Designing a minibinder against a putative pre-16S rRNA nuclease

The starting design is a 90-residue minibinder that rests three helices against the putative pre-16S rRNA nuclease of Desulforudis audaxviator.

Target sequence: MRLMGLDIGDRRIGVALTDENGVAAYPLEVLERTSPEKDLRRITEIIDQYGVERVVAGLPKTLSGQIGPQGDKVLSFLDKLRVRSTVPVITWDERLTTAEVEKLLVSADLGRRRRRKVVDKLAATLILNSYLNSRKSGRNT

Starting binder: MDEKVKEFIKYVASEEFKKAIKEGKEKAEEAIEKAAEILSKVKGPKIRDLLLAIFLYFIAEYLSEELSEEEREELKAKAIFKVRKKLKNQ

This is the structural model for those sequences.
């Protein structure tokens, strides 16, 4: 089962895939957002091209676990994606993942511009990895 | 912070690693093997997953755009395999 990860931001959407067996996640591309129609078309093209069977999208939440304005934007975009695609689209909590990567890059003295590129590209991969790890250690009750 | 974590990230972000990946085949495989060796010395499965994601980012960033999608996927799969193989040997 090949999975797609999405990190939906205001200016960019990060896209990651797994291998065909859903074992390891890797980054595929970062879309520069132009219009909802073009953004959604590219995502559905990738779904068809790679035979994606499930989409996992990061859902930003506040520290209290509530969905804020950014999360509302993500949910609205995902509703439009669901209209265009028959594959299941699920959400996944992304509260701490990118902060952890940022800390590692700072410790290795990467400059801020380079760190931003890495974090932007990896966010969708990290969402997929988190999802895959939760399913290996046990079922979500 | 773990010195192996810093060593790993500095290596995969380096011009040395970039050149090796761009040259391809044996040079790329040697560089991937070296990175996988450093990563295998890092303790903690969560941190290793983050480093693997960073590893694959830099590989993909440095790959020649002239490679087919199949060739790109193959090299990424080799990187994952080498890391997992080294972790099994510990």
């Amino acid at each position: 089962m090949r999975l797609m990860g999405l990190d939906i931001g205001d200016r960019r959407i990060g896209v990651a895939l797994t291998d065909e067996n859903g074992v390891a996640a890797y980054p595929l591309e970062v879309l520069e957002r132009t219009s909802p129609e073009k953004d959604l078309r590219r995502i559905t093209e990738i779904i068809d091209q790679y035979g994606v069977e499930r989409v996992v999208a990061g859902l930003p939440k506040t520290l209290s676990g509530q969905i804020g304005p950014q999360g509302d934007k993500v949910l609205s975009f995902l509703d439009k994606l669901r209209v265009r695609s028959t594959v299941p689209v699920i959400t996944w909590d992304e509260r701490l993942t990118t902060a952890e990567v940022e800390k590692l890059l700072v410790s290795a003295d990467l400059g801020r511009r380079r760190r931003r590129k890495v974090v932007d590209k990896l966010a969708a991969t990290l969402i997929l990895n988190s999802y895959l790890n939760s399913r290996k250690s046990g079922r979500n009750t | 912070m773990d010195e192996k974590v810093k060593e790993f990230i500095k290596y995969v972000a380096s011009e040395e690693f970039k050149k090796a990946i761009k040259e391809g085949k044996e040079k790329a495989e040697e560089a991937i093997e070296k990175a996988a060796e450093i990563l295998s010395k890092v303790k903690g499965p969560k941190i290793r997953d983050l480093l693997l994601a960073i590893f694959l980012y830099f590989i993909a960033e440095y790959l020649s755009e002239e490679l087919s999608e199949e060739e790109r996927e193959e090299l990424k799969a080799k990187a994952i395999f080498k890391v997992r193989k080294k972790l099994k040997n510990q």

Binder helix 1 lies along target Leu104, Ser107 and Ala108. Helix 4 sets Tyr57 and Phe58 against the target helix around Val118, while helix 5 covers target strand residues Ala24 and Tyr26. All structures and binding effects here are computed predictions, not measurements. Each variant mutates the parent sequence, meaning the best binder so far.

Q: What does K76F, in helix 5, do?

A: Predicted binding is stronger. Both side chains lie against target Tyr26, but a phenyl ring probably suits that aromatic surface better than a flexible lysine. Binder Leu50 and Glu69 also gain packing against target Glu100 and Tyr50, respectively. K76F enters the parent sequence.

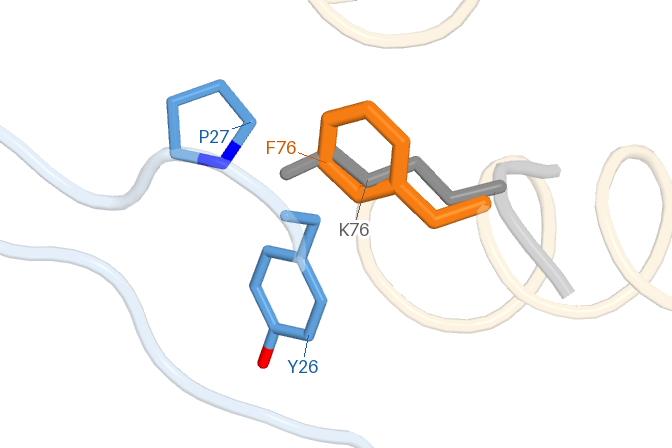
K76F beside target Tyr26 and Pro27, with the old side chain gray, the new one orange and target residues blue. Throughout, dashed lines are the polar contacts of just the one model drawn; the description keeps to bonds found in a majority of the models.

Q: How do A53G and F58E, both in helix 4, fare?

A: The variant is predicted to bind far worse, with no reliable placement on the target. In the parent, Phe58 covers target Val118 and Ala53 grazes target Leu122, Leu126 and Asn129. Glutamate may put charge on a nonpolar patch, and glycine may loosen the helix.

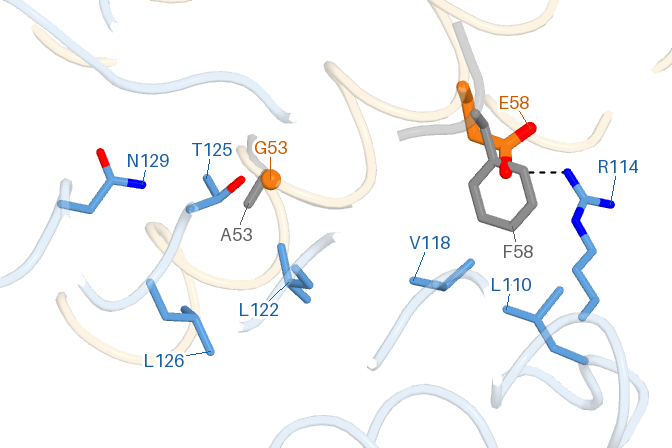
F58E and A53G with target Val118, Leu122 and Leu126.

Q: What follows from K6F and A13Q in helix 1?

A: Predicted binding is much weaker. Binder position 6 shifts from target Ser107 to Ala108. Gln13 meets target Leu110, whereas the Ala13 backbone hydrogen-bonds to target Arg114. Binder Tyr62 also loses its bond to that arginine, so added bulk may disturb this polar anchor.

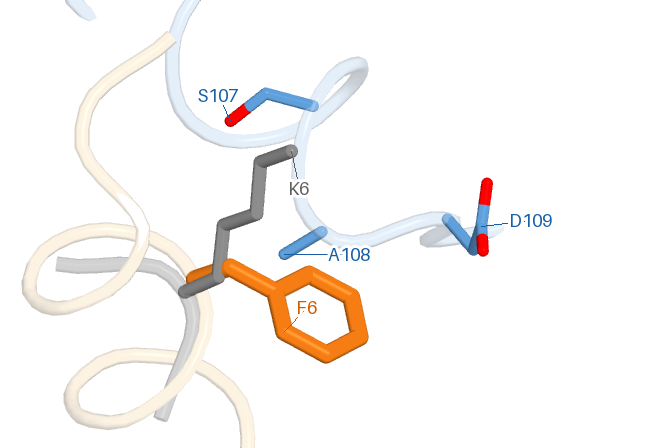
K6F near target Ser107, Ala108 and Asp109.

Q: How does combining R48Q, A53F and E69P turn out?

A: It scores level with the parent sequence and is not kept. Phe53 fits against target Leu122, Thr125, Leu126 and Asn129, a surface alanine hardly reaches. Pro69 stays against target Tyr50 but gives up glutamate's hydrogen bonds to target Gln49 and Tyr50. Binder position 48 makes no consistent contact either way. Gains and losses may cancel.

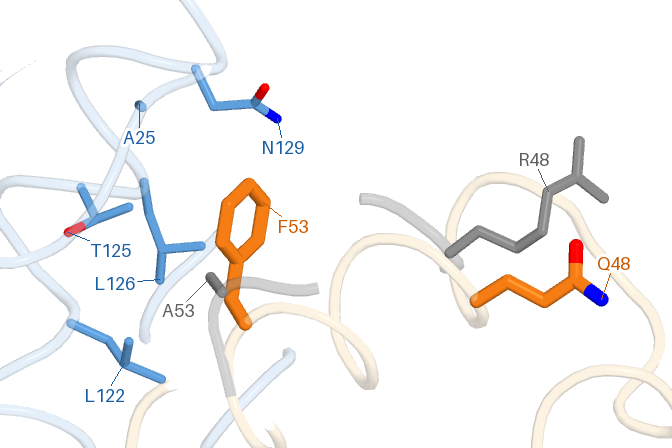
A53F and R48Q with target Leu122, Thr125, Leu126 and Asn129.

Q: What about I54W, R72M and E73D?

A: The set is predicted to be very damaging, and no dependable complex forms. Tryptophan may be too large where binder Ile54 meets target Val101. Aspartate may be too short to keep Glu73's salt bridge to target Arg2 and hydrogen bond to target Tyr26. Binder Arg72 has no stable contact to lose.

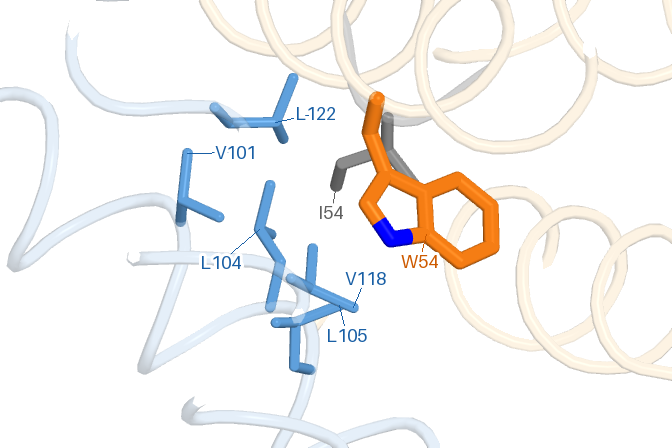
I54W overlaid on the parent's pose, near target Val101, Leu104 and Leu105.

Q: How does the binder respond to I9K with R84H?

A: It scores far below the parent, and its position becomes uncertain. Binder Ile9 nestles among target Leu104, Leu105 and Ala108, where burying lysine would probably be costly. Removing binder Arg84 from beside target Lys136 should ease repulsion, making I9K the likelier cause.

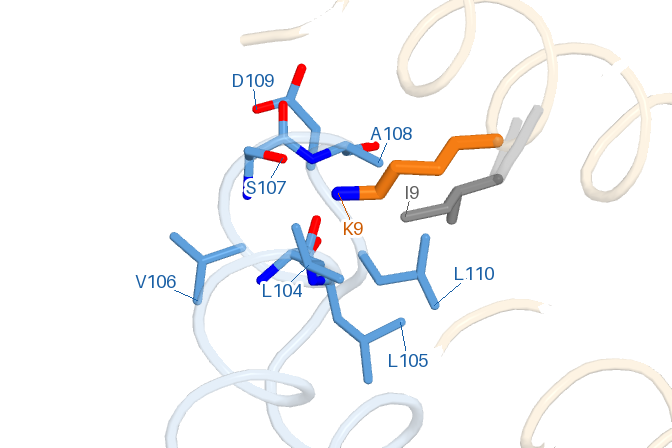
I9K overlaid on the parent's pose, near target Leu104, Leu105 and Ala108.

Q: What is the effect of V5W in helix 1?

A: The variant is predicted to bind worse. Valine only brushes target Leu104, while tryptophan presses on target Leu104 and Ser107. These added contacts do not explain the decline.

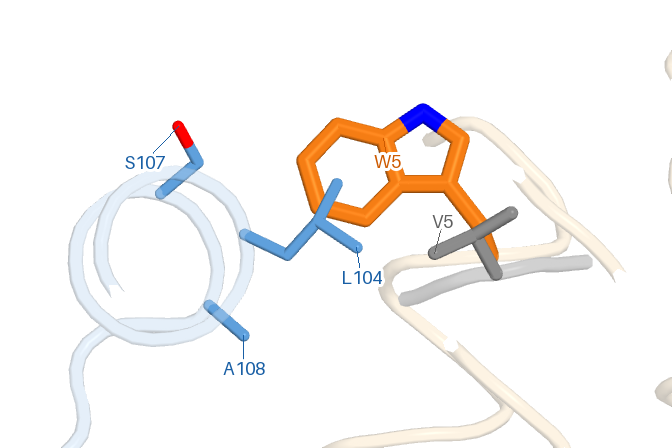
V5W beside target Leu104 and Ser107.

Q: What happens with L56I, Y57L and F58L in helix 4?

A: Predicted binding is far weaker, with no trustworthy pose. In the parent, Leu56 touches target Tyr26, Tyr57 spans target Lys117, Val118, Lys121 and Leu122, and Phe58 shares Val118. All the replacements are hydrophobic, which suggests that size and shape matter here too.

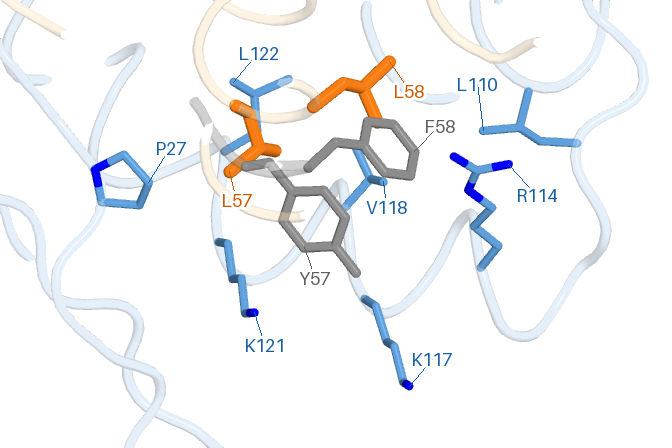
Y57L and F58L with target Lys117, Val118, Lys121 and Leu122.

Q: How does I47T, in helix 4, compare?

A: It is predicted to be tolerated, and the parent stays. Isoleucine has no lasting target contact and threonine only skims target Leu104, consistent with a peripheral position.

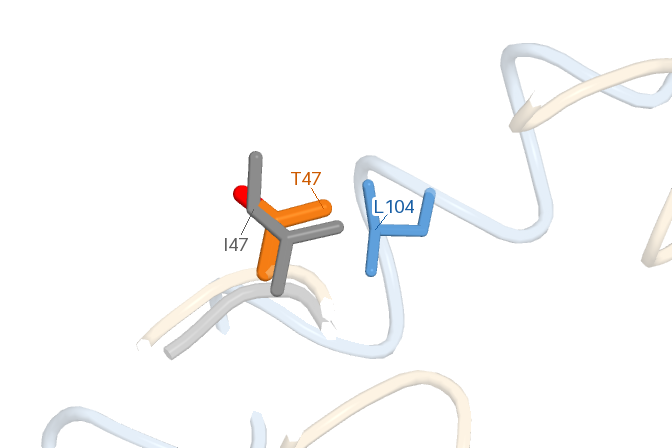
I47T near target Leu104.

Q: What does Y57F do?

A: Predicted binding is about the same, so tyrosine remains. Phenylalanine keeps the contacts with target Lys117, Val118, Lys121 and Leu122, implying that the ring matters more than the hydroxyl.

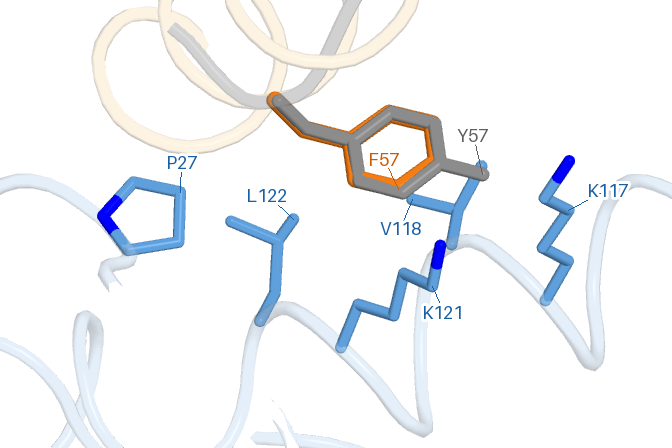
Y57F with target Lys117, Val118, Lys121 and Leu122.

Q: And D49L, in helix 4?

A: It scores alongside the parent and is not adopted. A hydrogen bond to target Asn133 gives way to packing on the same residue, so that bond appears replaceable.

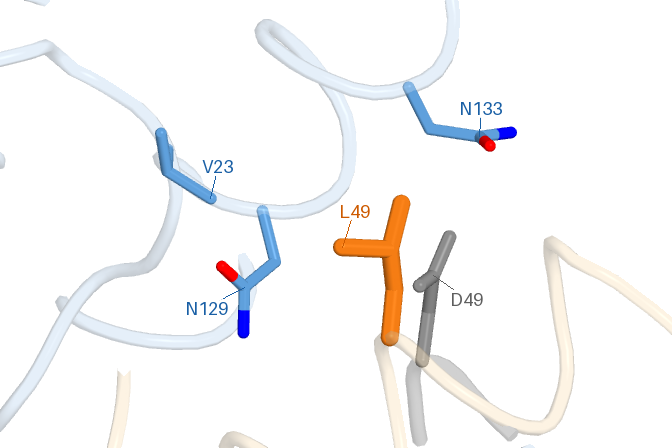
D49L near target Asn129 and Asn133.

Q: What comes of L51E, A53V and F76N?

A: This variant is far inferior by the score. Val53 gains packing on target Leu122, Leu126 and Asn129, but Asn76 nearly loses target Tyr26, and Glu51 brings charge near target Leu104. Either of the latter changes could outweigh the gain.

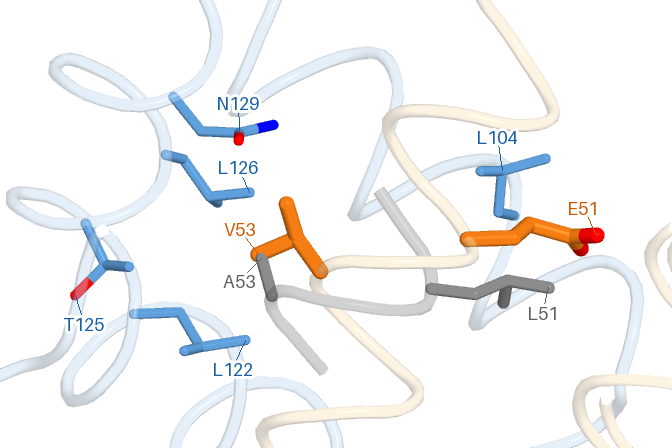
A53V and L51E with target Leu104, Leu122, Leu126 and Asn129.

Q: How do K10Y, E73Q and R84M perform together?

A: They are predicted to be tolerated, but are not carried forward. Tyr10 keeps target Ala108 and adds a hydrogen bond to target Asp109. Gln73 trades the salt bridge with target Arg2 for a hydrogen bond. Met84 removes a positive charge near target Lys136 and rests on target Val23. The contacts look favorable, yet bring no clear gain.

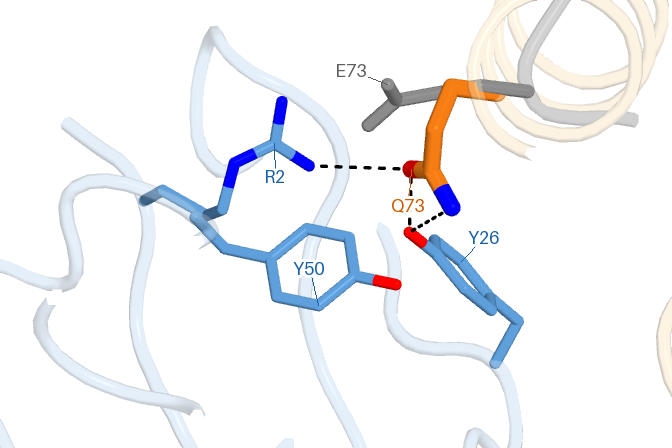
E73Q with target Arg2, Tyr26 and Tyr50.

Q: What results from I47T, D49E and E69P?

A: The variant is predicted to bind better and becomes the parent sequence. Thr47 lightly touches target Leu104, Glu49 retains the hydrogen bond to target Asn133, and Pro69 lies on target Tyr50 without glutamate's hydrogen bonds. I47T and E69P both appear in earlier neutral variants, so Glu49's longer reach may help, but no variant isolates it.

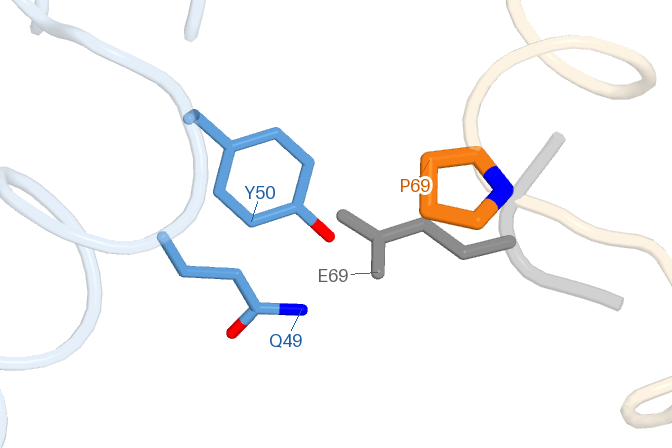
E69P beside target Gln49 and Tyr50.

Q: Where do I9V and T47F leave the design?

A: It scores far below the new parent. Val9 keeps target Ala108 but loses Leu104 and Leu105, and binder Lys46 loses its salt bridge to target Glu100. Phe47 covers target Leu104 more fully than threonine does, apparently without compensating.

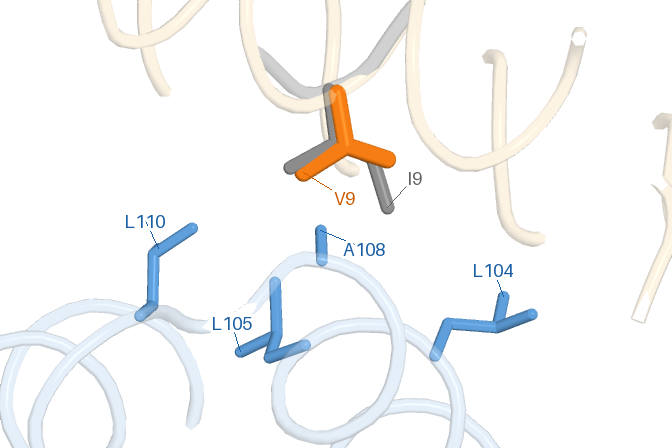
I9V with target Leu104, Leu105 and Ala108.

Q: What do A13L and K46A do?

A: The pair is predicted to be strongly damaging. Leu13 contacts target Leu110 in place of the backbone bond to target Arg114, and Ala46 cannot form lysine's salt bridge to target Glu100. Binder Glu49 also releases target Asn133. Any of these lost polar links may contribute.

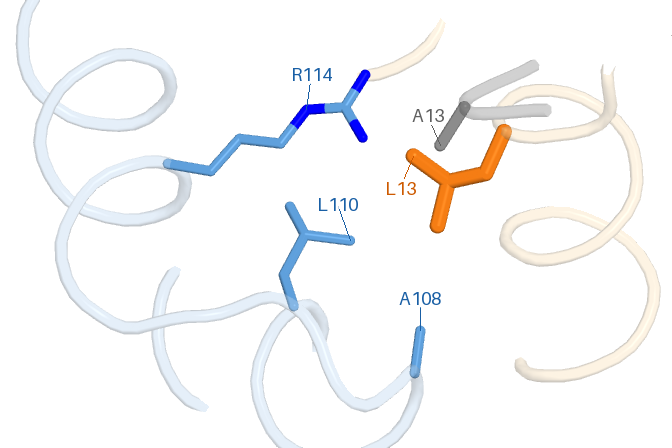
A13L near target Leu110 and Arg114.

Q: How does A53F fare with A77K?

A: Predicted binding is stronger, and both mutations are kept. Ala53 reaches only target Leu122, whereas Phe53 also engages target Thr125, Leu126 and Asn129. Binder position 77, previously without a steady partner, now leans on target Asp19 and forms a salt bridge with target Glu20. Since the earlier A53F combination is neutral, the gain may depend on the lysine or on the changed parent.

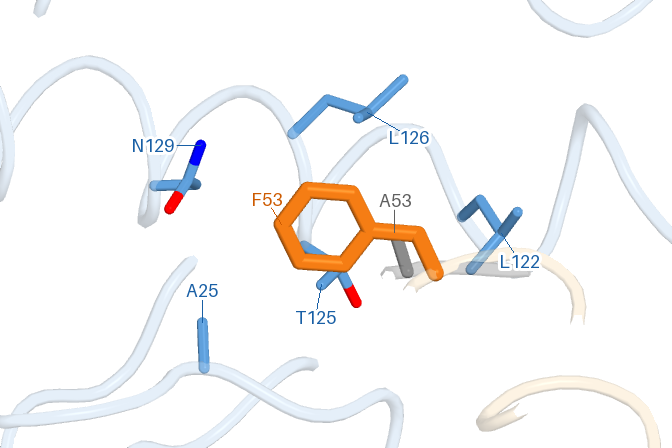
A53F with target Leu122, Thr125, Leu126 and Asn129.

This variant is the best overall. It carries I47T, D49E, A53F, E69P, K76F and A77K, has a confidently modelled interface, and is predicted to bind far better than the start.

Final binder: MDEKVKEFIKYVASEEFKKAIKEGKEKAEEAIEKAAEILSKVKGPKTRELLLFIFLYFIAEYLSEELSPEEREELFKKAIFKVRKKLKNQ

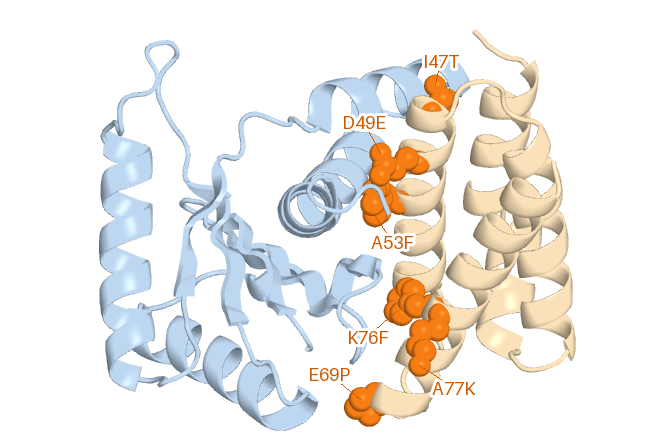
The final complex, with the target pale blue, the binder pale orange and side chains that differ from the start as orange spheres.

Against this target, the predictions favor a closely fitted hydrophobic center: binder Ile9 and Ile54 on target Leu104 and Leu105, and aromatic rings at binder positions 53, 57 and 58 along the target helix from Lys117 to Asn129. Tyrosine and phenylalanine both serve at 57. Binder Phe76 on target Tyr26 is the only gain traced to a single mutation.

Around that center they favor complementary polar partners: binder Lys46 with target Glu100, Lys77 with target Glu20, Glu49 near target Asn129, glutamate or glutamine at 73 with target Arg2, and Tyr62 and a small Ala13 with target Arg114. They disfavor tryptophan at binder position 5. Judging only from combined mutations, they also disfavor charge at 9, 51 or 58, smaller side chains at 9, 46, 57, 58 or 76, and extra bulk at 13 or 54.